# Substitutions in a minibinder against an ABC transporter subunit

The target was the ATP-binding protein of a Ligilactobacillus daunorubicin resistance ABC transporter.

Target sequence (possibly a single domain): MGLGLVTQKAIYKILRAENQQNKTTIVTTSHYVKDMEQLADRLLILNQGALIFDDDCDQLVNNLVTRKLFDVEYLAKGQIVKVTWSAAELFSKVAELEPENVLTIKQRGVSLEELISQLIEEAR

Starting binder sequence: MSEEERRREVLELYKRISKKLEGELELHFYSGGTFDIIARIKDKDGNPKLIYLEHKLSDDPERIYEEVMNN

Predicted complex (target, then binder):
């Protein structure tokens, strides 16, 4: 309840900043900005005319915690290379590396910016 | 089993844990045939919990899996 309201405000602030930087259009059905406890809000996110998200705001939050990214460090030509890979590509890309060159793999959740990027890629 | 094959087993172990674990999960390989698995999860009460395991490549992956998943 109170935590849900704070979370929704934070997400909305981040989405507006993303809109300004990446030409992402955000549409919500909520008319009650001051009363964010109305949980019927539909959130539509369009990127350059393509619909990339169409669900409740709670589902956006769920994506942030359930989606995964992997920060990988490996040796190439005597240098440490740092990359971030999705769950879908992680193990195929790791399999392309000699095992002795894999140094670190760190699983983490995603930022809103990373989620938007993933949604755009999935819509293609 | 070669060191290369043992490292591949550890990578497969990491994959198995990753598929089941909610939270942060790190794998660090070191020279000398050791590695760390570090998990930052929440216990059943929602409190932060740190699982830190140091193992040799020769150690049994199934035992390590159980140490992470049953802790």
């Amino acid at each position: 309840m109170g935590l849900g309201l704070v979370t929704q405000k934070a997400i909305y602030k981040i989405l507006r900043a993303e809109n300004q930087q990446n030409k992402t259009t955000i549409v919500t059905t909520s008319h009650y900005v001051k009363d964010m406890e109305q949980l019927a809000d539909r959130l539509l996110i369009l990127n350059q005319g393509a619909l990339i998200f169409d669900d409740d705001c709670d589902q956006l939050v769920n994506n942030l915690v359930t989606r995964k990214l992997f920060d990988v460090e490996y040796l190439a030509k005597g240098q440490i290379v740092k990359v971030t890979w999705s769950a879908a590509e992680l193990f195929s890309k790791v399999a392309e590396l000699e095992p002795e060159n894999v140094l670190t793999i760190k699983q983490r959740g995603v930022s809103l910016e990373e989620l938007i990027s993933q949604l755009i890629e999935e819509a293609r | 089993m070669s060191e290369e094959e043992r490292r591949r087993e550890v990578l497969e172990l990491y994959k198995r844990i990753s598929k089941k674990l909610e939270g942060e999960l790190e794998l660090h390989f070191y020279s000398g045939g050791t590695f760390d698995i570090i998990a930052r999860i929440k216990d059943k009460d929602g409190n932060p919990k740190l699982i830190y395991l140091e193992h040799k490549l020769s150690d049994d992956p199934e035992r390590i899996y159980e140490e992470v998943m049953n802790n």

All structures and outcomes reported here came from computed predictions, and none was measured.

(1) Glu66→Asp on the binder raised predicted binding relative to the starting design. Neither acidic side chain, in helix 2, made steady contact with the target. Elsewhere, binder Lys19 gained packing against target Phe91, and binder Leu27 against target Ile105, so any benefit was presumably indirect. This mutant became the incumbent.

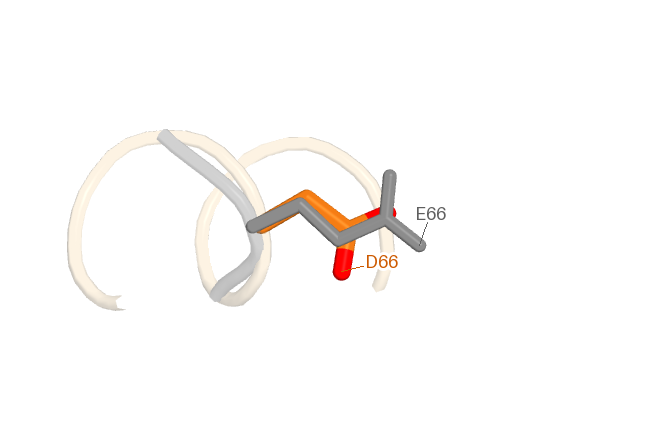
Glu66→Asp, with the old side chain gray and the new one orange; target residues, blue in close-ups, are too distant to appear here. Throughout, dashed lines are the polar contacts of just the one model drawn; the text counts only contacts that most of the models share.

(2) With Leu21→Ile and Ser31→Pro, the binder's modelled grip on the target tightened. Leu21, in a loop, had only grazed target Lys68 and Gln107, whereas Ile21 hydrogen-bonded to Lys68 through its backbone. Loop position 31 had no lasting contact either way, and binder Lys19 lost its packing on target Phe91. Branched isoleucine and cyclic proline both restrict the backbone and may have steadied the loops, but their effects were not separated. Both were carried forward.

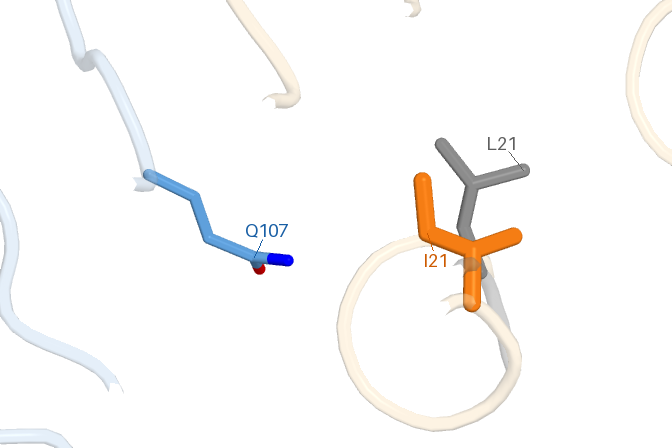
Leu21→Ile beside target Gln107.

(3) The mutant combining Tyr14→Gln, Ser18→Gln, Ile21→Gln and Glu24→Thr was predicted to be strongly affinity-reducing. In helix 1, Tyr14 had rested against target Phe70, Phe91 and Ile105 and hydrogen-bonded to the Gln107 backbone. The binder now docked differently: Gln14 merely brushed target Leu46, Gln18 engaged target Leu46 through Gly49, Thr24 lay against target Asn47 and Ile116, and Gln21 had no steady partner. Removing an aromatic ring from a hydrophobic patch plausibly contributed. The incumbent stood.

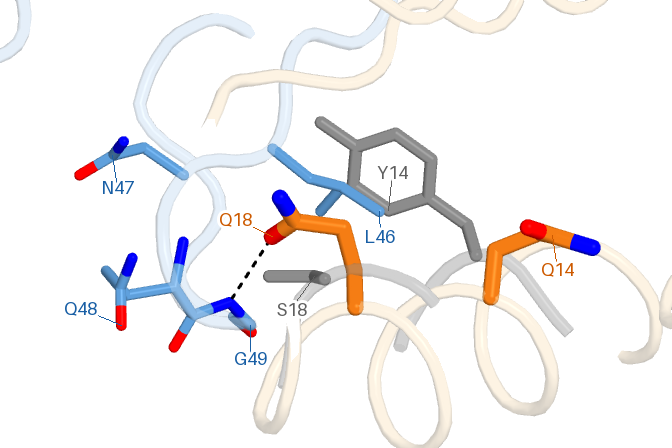
Ser18→Gln and Tyr14→Gln with target Leu46, Asn47, Gln48 and Gly49, the old binder overlaid on the new pose.

(4) Ser18→Leu with Leu27→Trp sharply lowered computed affinity, and no reliable binding mode emerged. Ser18 had hydrogen-bonded to target Gln107, which a leucine side chain cannot do. Leu27, in strand 1, had paired backbones with target Ile105 and packed against it, in a space perhaps too small for tryptophan. Either substitution could have been responsible, and neither was kept.

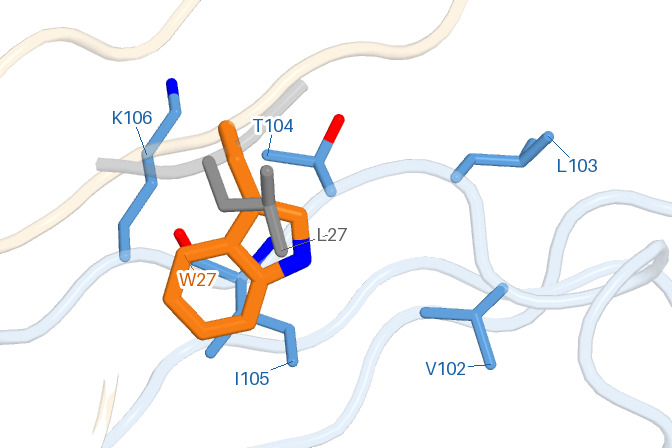
Leu27→Trp overlaid on the earlier pose, with target Val102 through Lys106.

(5) Glu4→Lys left predicted binding level with the incumbent. Glu4, in helix 1, had leaned on target Pro99 close to the like-charged Glu98. Lys4 formed a salt bridge with target Glu98 but gave up the packing. The two effects may have cancelled, or an exposed ion pair may have been worth little. The substitution was not adopted.

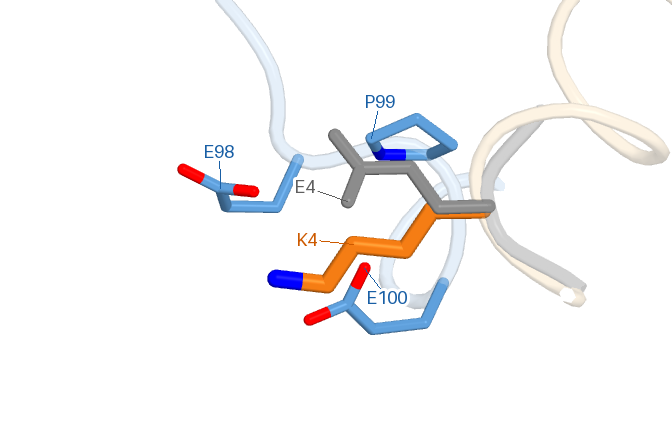
Glu4→Lys with target Glu98, Pro99 and Glu100.

(6) The expected grip of the Glu22→Lys, Glu26→Asp mutant neither tightened nor loosened. Loop position 22 lost only a marginal contact with target Thr66. In strand 1, Asp26 lay against target Lys106 as Glu26 had, suggesting that a shorter acid could serve beside this basic residue. The incumbent was retained.

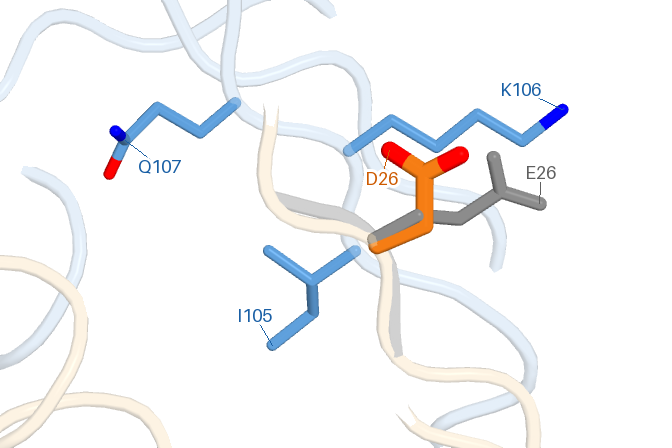
Glu26→Asp with target Ile105, Lys106 and Gln107.

(7) Arg7→Asn, Arg8→Tyr, Glu24→Asp and His28→Phe were together computed to be severely affinity-reducing, and the binder could not be placed with confidence. Both helix 1 arginines had packed against target Pro99, with Arg7 also reaching target Glu100, while His28 had hydrogen-bonded to target Thr104. Glu24 had been peripheral. Losing long cationic side chains near an acidic stretch, along with a polar strand contact, was a plausible cause. The set was discarded.

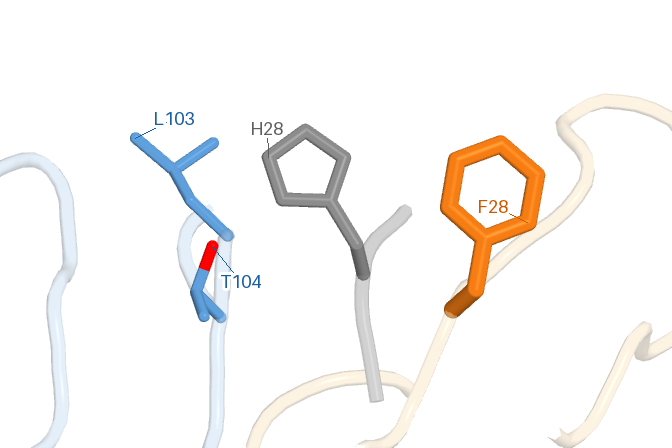
His28→Phe overlaid on the earlier pose, with target Leu103 and Thr104.

(8) Ile21→Met with Leu27→Lys greatly lowered predicted affinity and gave no dependable pose. Lysine put a charge where leucine had met the hydrophobic target Ile105, probably a poor match. Methionine may also have disturbed the loop whose backbone bonded to target Lys68. The incumbent was unchanged.

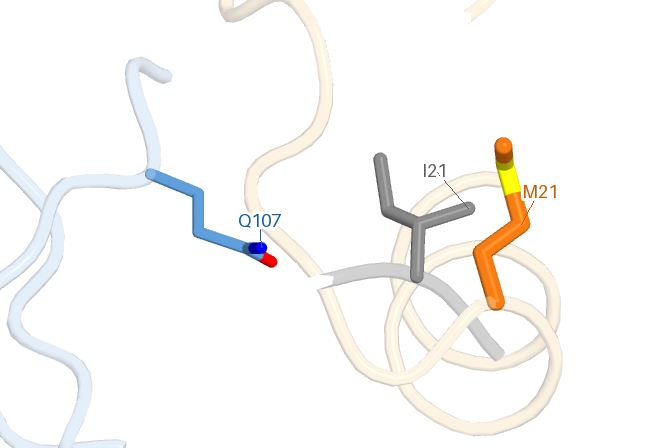
Ile21→Met overlaid on the earlier pose, with target Gln107.

(9) Lys15→Arg and Glu26→Asp on the binder left modelled binding flat. Arg15, in helix 1, lay against target Phe91 as the lysine had, and Asp26 stayed on target Lys106. Both substitutions conserved charge and contacts, which likely explained the tolerance. Neither was carried forward.

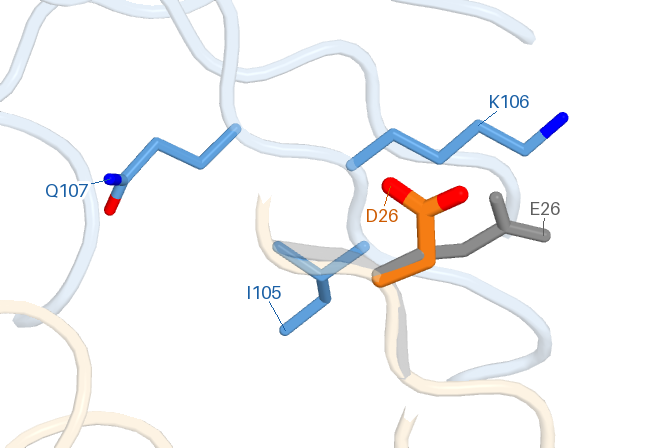
Glu26→Asp alongside target Ile105, Lys106 and Gln107.

(10) The predicted grip of the Pro61→Thr mutant was about that of the incumbent. Neither residue at this helix 2 position touched the target consistently, so the interface had little to gain or lose. The incumbent kept its proline.

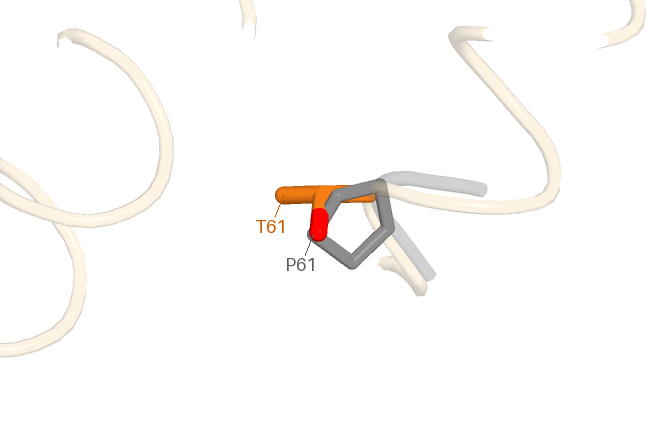
Pro61→Thr, with no target residue near enough to draw.

(11) Tyr14→Leu was classified by the prediction as strongly affinity-reducing, with no credible docking. Leucine remained hydrophobic, but lacked both the broad ring that had spanned target Phe70, Phe91 and Ile105 and the hydroxyl that had bonded to the target Gln107 backbone. This single substitution isolated the importance of Tyr14, though it did not distinguish ring from hydroxyl. Tyrosine was retained.

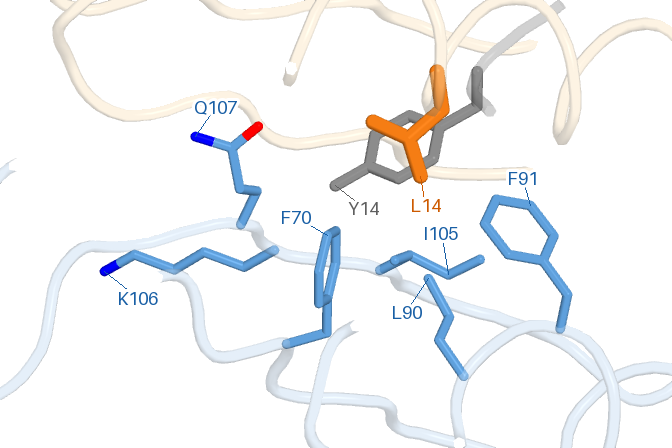
Tyr14→Leu among target Phe70, Leu90, Phe91, Ile105, Lys106 and Gln107.

(12) Together, Glu4→Lys, Lys19→Glu, Asp36→Lys and Pro61→Thr raised computed affinity. Lys4 replaced a like-charge encounter with salt bridges to target Glu98 and Glu100, and packed against the latter. Glu19, in helix 1, gave up a faint contact with target Lys68, possibly relieving repulsion between lysines. Positions 36, in strand 2, and 61 stayed off the interface. Lys4 and Thr61 had each been neutral alone, so the gain could not be assigned to any one substitution. This mutant became the incumbent.

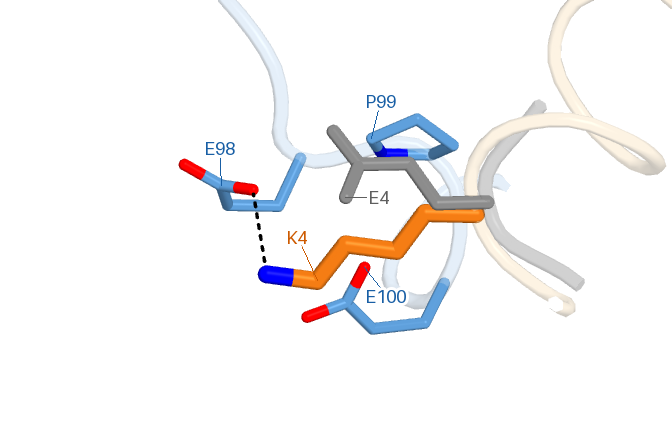
Glu4→Lys near target Glu98, Pro99 and Glu100.

(13) Lys4→Glu, Gly32→Asn, Arg40→Pro and Asp45→Asn left predicted binding flat against the new incumbent. Position 4 lost its salt bridges and again faced the like charge of target Glu98, while binder Ser18 lost its hydrogen bond to target Gln107. The other substituted sites, in loops and strand 2, had no steady target partners. The contacts did not explain the tolerance, which suggested that the salt bridges were dispensable. The incumbent stood.

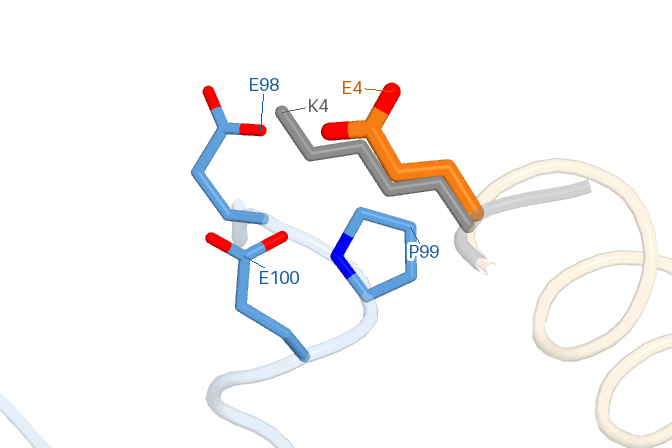
Lys4→Glu with target Glu98, Pro99 and Glu100.

(14) With Arg7→Tyr, Arg8→Met, Leu25→Tyr and Phe29→Lys, the modelled grip loosened drastically, and no trustworthy complex was obtained. Leu25 and Phe29, in strand 1, had paired backbones with target Gln107 and Leu103 while packing against target Gln107 and Val102, respectively. Added bulk at one site and charge at the other may have upset this pairing, just as the arginines were removed from target Pro99. None of the substitutions was kept.

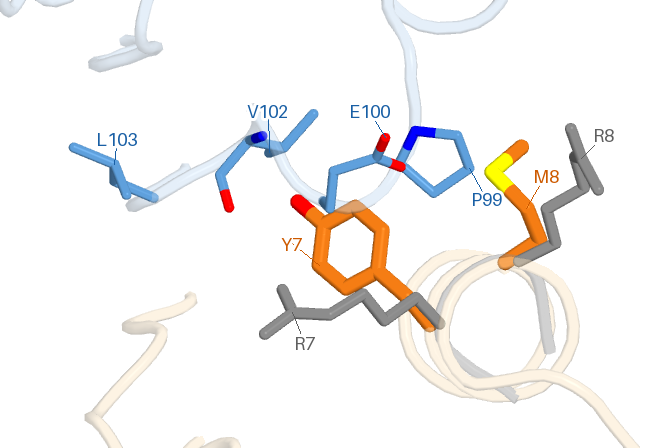
Arg7→Tyr and Arg8→Met overlaid on the earlier pose, with target Pro99, Glu100, Val102 and Leu103.

(15) The Lys4→Tyr, Leu25→Phe mutant was predicted to be heavily affinity-reducing, and its placement was uncertain. Tyrosine could not form salt bridges with target Glu98 and Glu100, but their loss had been tolerated in mutant 13. Crowding of target Gln107 by Phe25 therefore seemed the likelier cause, although it was not tested alone. The incumbent remained.

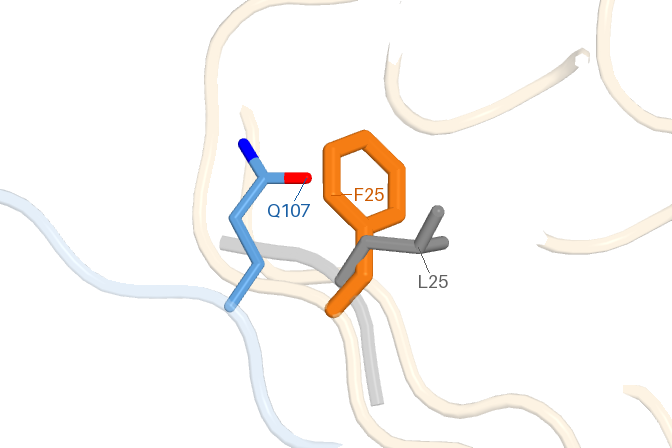
Leu25→Phe beside target Gln107.

(16) Leu11→His with Lys15→Gln kept expected affinity essentially unchanged. In helix 1, His11 preserved leucine's contact with target Val94 and also reached target Pro99 and Val102, while Gln15 still rested on target Phe91. Binder Arg8 gained a hydrogen bond to the target Leu97 backbone and binder Leu27 packed against target Ile105, but binder Phe29 lost target Val102. The rearrangement apparently brought no net benefit and was not adopted.

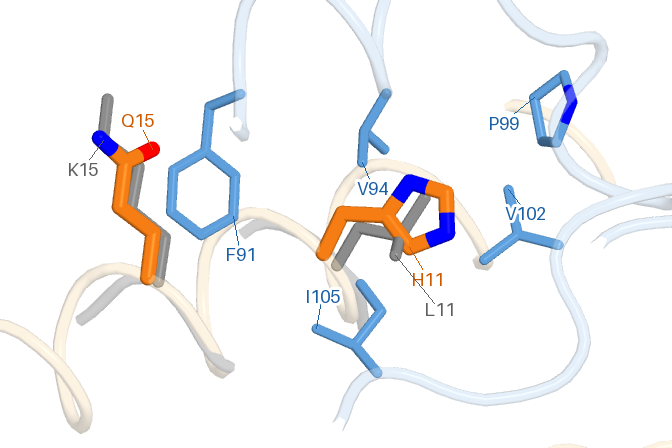
Leu11→His and Lys15→Gln with target Phe91, Val94, Pro99, Val102 and Ile105.

(17) Glu24→Lys and Glu26→Asp on the binder brought predicted binding down. Lys24 only skimmed target Gln107 and Gly109, while Asp26 stayed on target Lys106 and bonded to the Gln107 backbone. Binder Leu11, Leu25 and Leu27 gained contacts, but hydrogen bonds were lost from binder Tyr14 and Ser18 to target Gln107 and from binder Ile21 to target Lys68. Since Asp26 had been tolerated in mutants 6 and 9, the charge reversal at position 24 was the stronger suspect. Both substitutions were dropped.

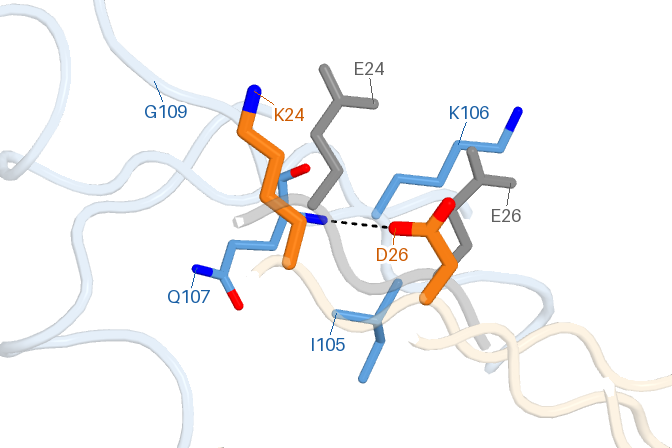
Glu26→Asp and Glu24→Lys with target Ile105, Lys106, Gln107 and Gly109.

(18) The mutant carrying Arg7→Lys, Leu11→Met, Leu25→Ser and His28→Asn was computed to be strongly affinity-reducing. Lys7 kept arginine's partners, Met11 extended from target Val94 to Val102 and Ile105, and Asn28 hydrogen-bonded to target Thr104. Ser25 retained backbone pairing with target Gln107 but traded packing for a hydrogen bond. Despite new packing by binder Ser18 and Leu27, Ser18 lost its bond to target Gln107 and binder Tyr14 left target Phe91. Poorer packing at positions 14 and 25 may have outweighed the additions. The incumbent stood.

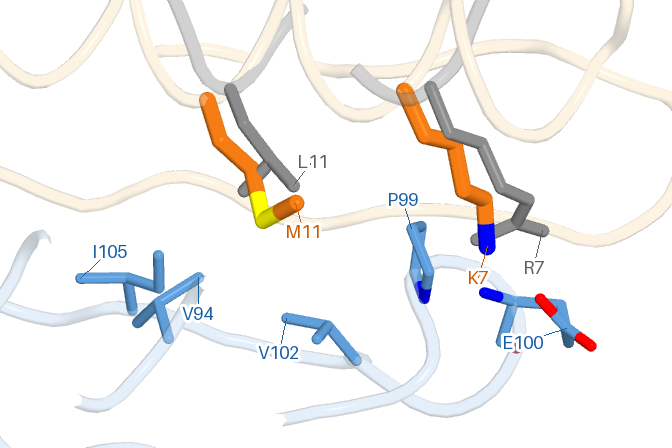
Leu11→Met and Arg7→Lys with target Val94, Pro99, Glu100, Val102 and Ile105.

(19) Leu11→Pro lowered predicted affinity. Pro11 still touched target Val94, binder Arg7 gained hydrogen bonds to the backbones of target Pro99 and Val102, and binder Leu27 packed against target Ile105, so the contacts did not account for the decline. Proline lacks an amide hydrogen and may have strained helix 1. Leucine was retained.

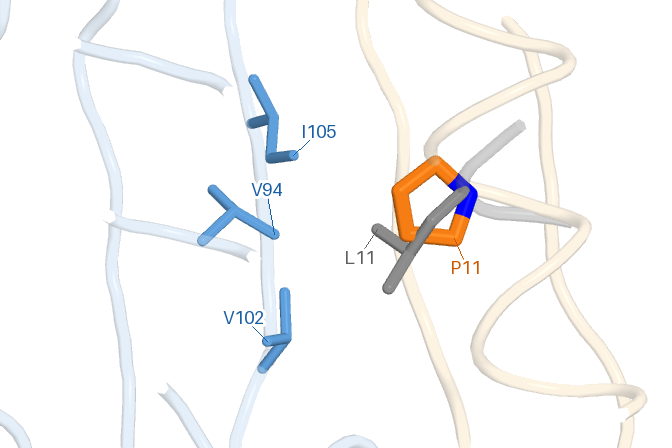
Leu11→Pro with target Val94, Val102 and Ile105.

The best design overall was mutant 12, which carried Glu4→Lys, Lys19→Glu, Leu21→Ile, Ser31→Pro, Asp36→Lys, Pro61→Thr and Glu66→Asp. Its interface was modelled with confidence, and its predicted binding was far better than that of the starting design.

Final binder sequence: MSEKERRREVLELYKRISEKIEGELELHFYPGGTFKIIARIKDKDGNPKLIYLEHKLSDDTERIYDEVMNN

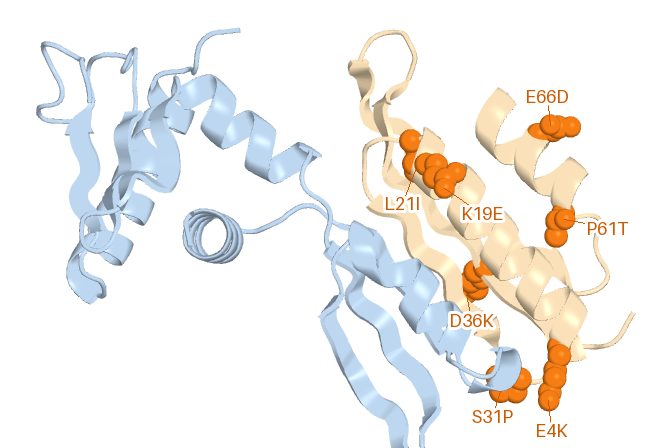
The final complex, with the target pale blue, the binder pale orange and side chains that differ from the start as orange spheres.

Overall, the predictions favored a binder that paired strand 1 with target Leu103, Ile105 and Gln107 and laid helix 1 over the adjoining hydrophobic patch. The clearest requirement was binder Tyr14, against target Phe70, Phe91 and Ile105. Evidence from combined substitutions also favored leucines at binder positions 25 and 27, hydrophobic Phe29, small polar Ser18, and arginines at 7 and 8 beside target Pro99. Binder position 15 accepted lysine, arginine or glutamine, and 26 could take either acid. Binder Lys4 complemented target Glu98 and Glu100 without appearing essential.

The predictions disfavored replacing binder Tyr14 or placing proline at position 11 and, less certainly, aromatics or serine at 25, tryptophan or lysine at 27, and lysine at 24 or 29. Additional contacts alone did not ensure better predicted binding. Every gain came from substitutions at the rim of the interface or away from it, with the central residues left intact.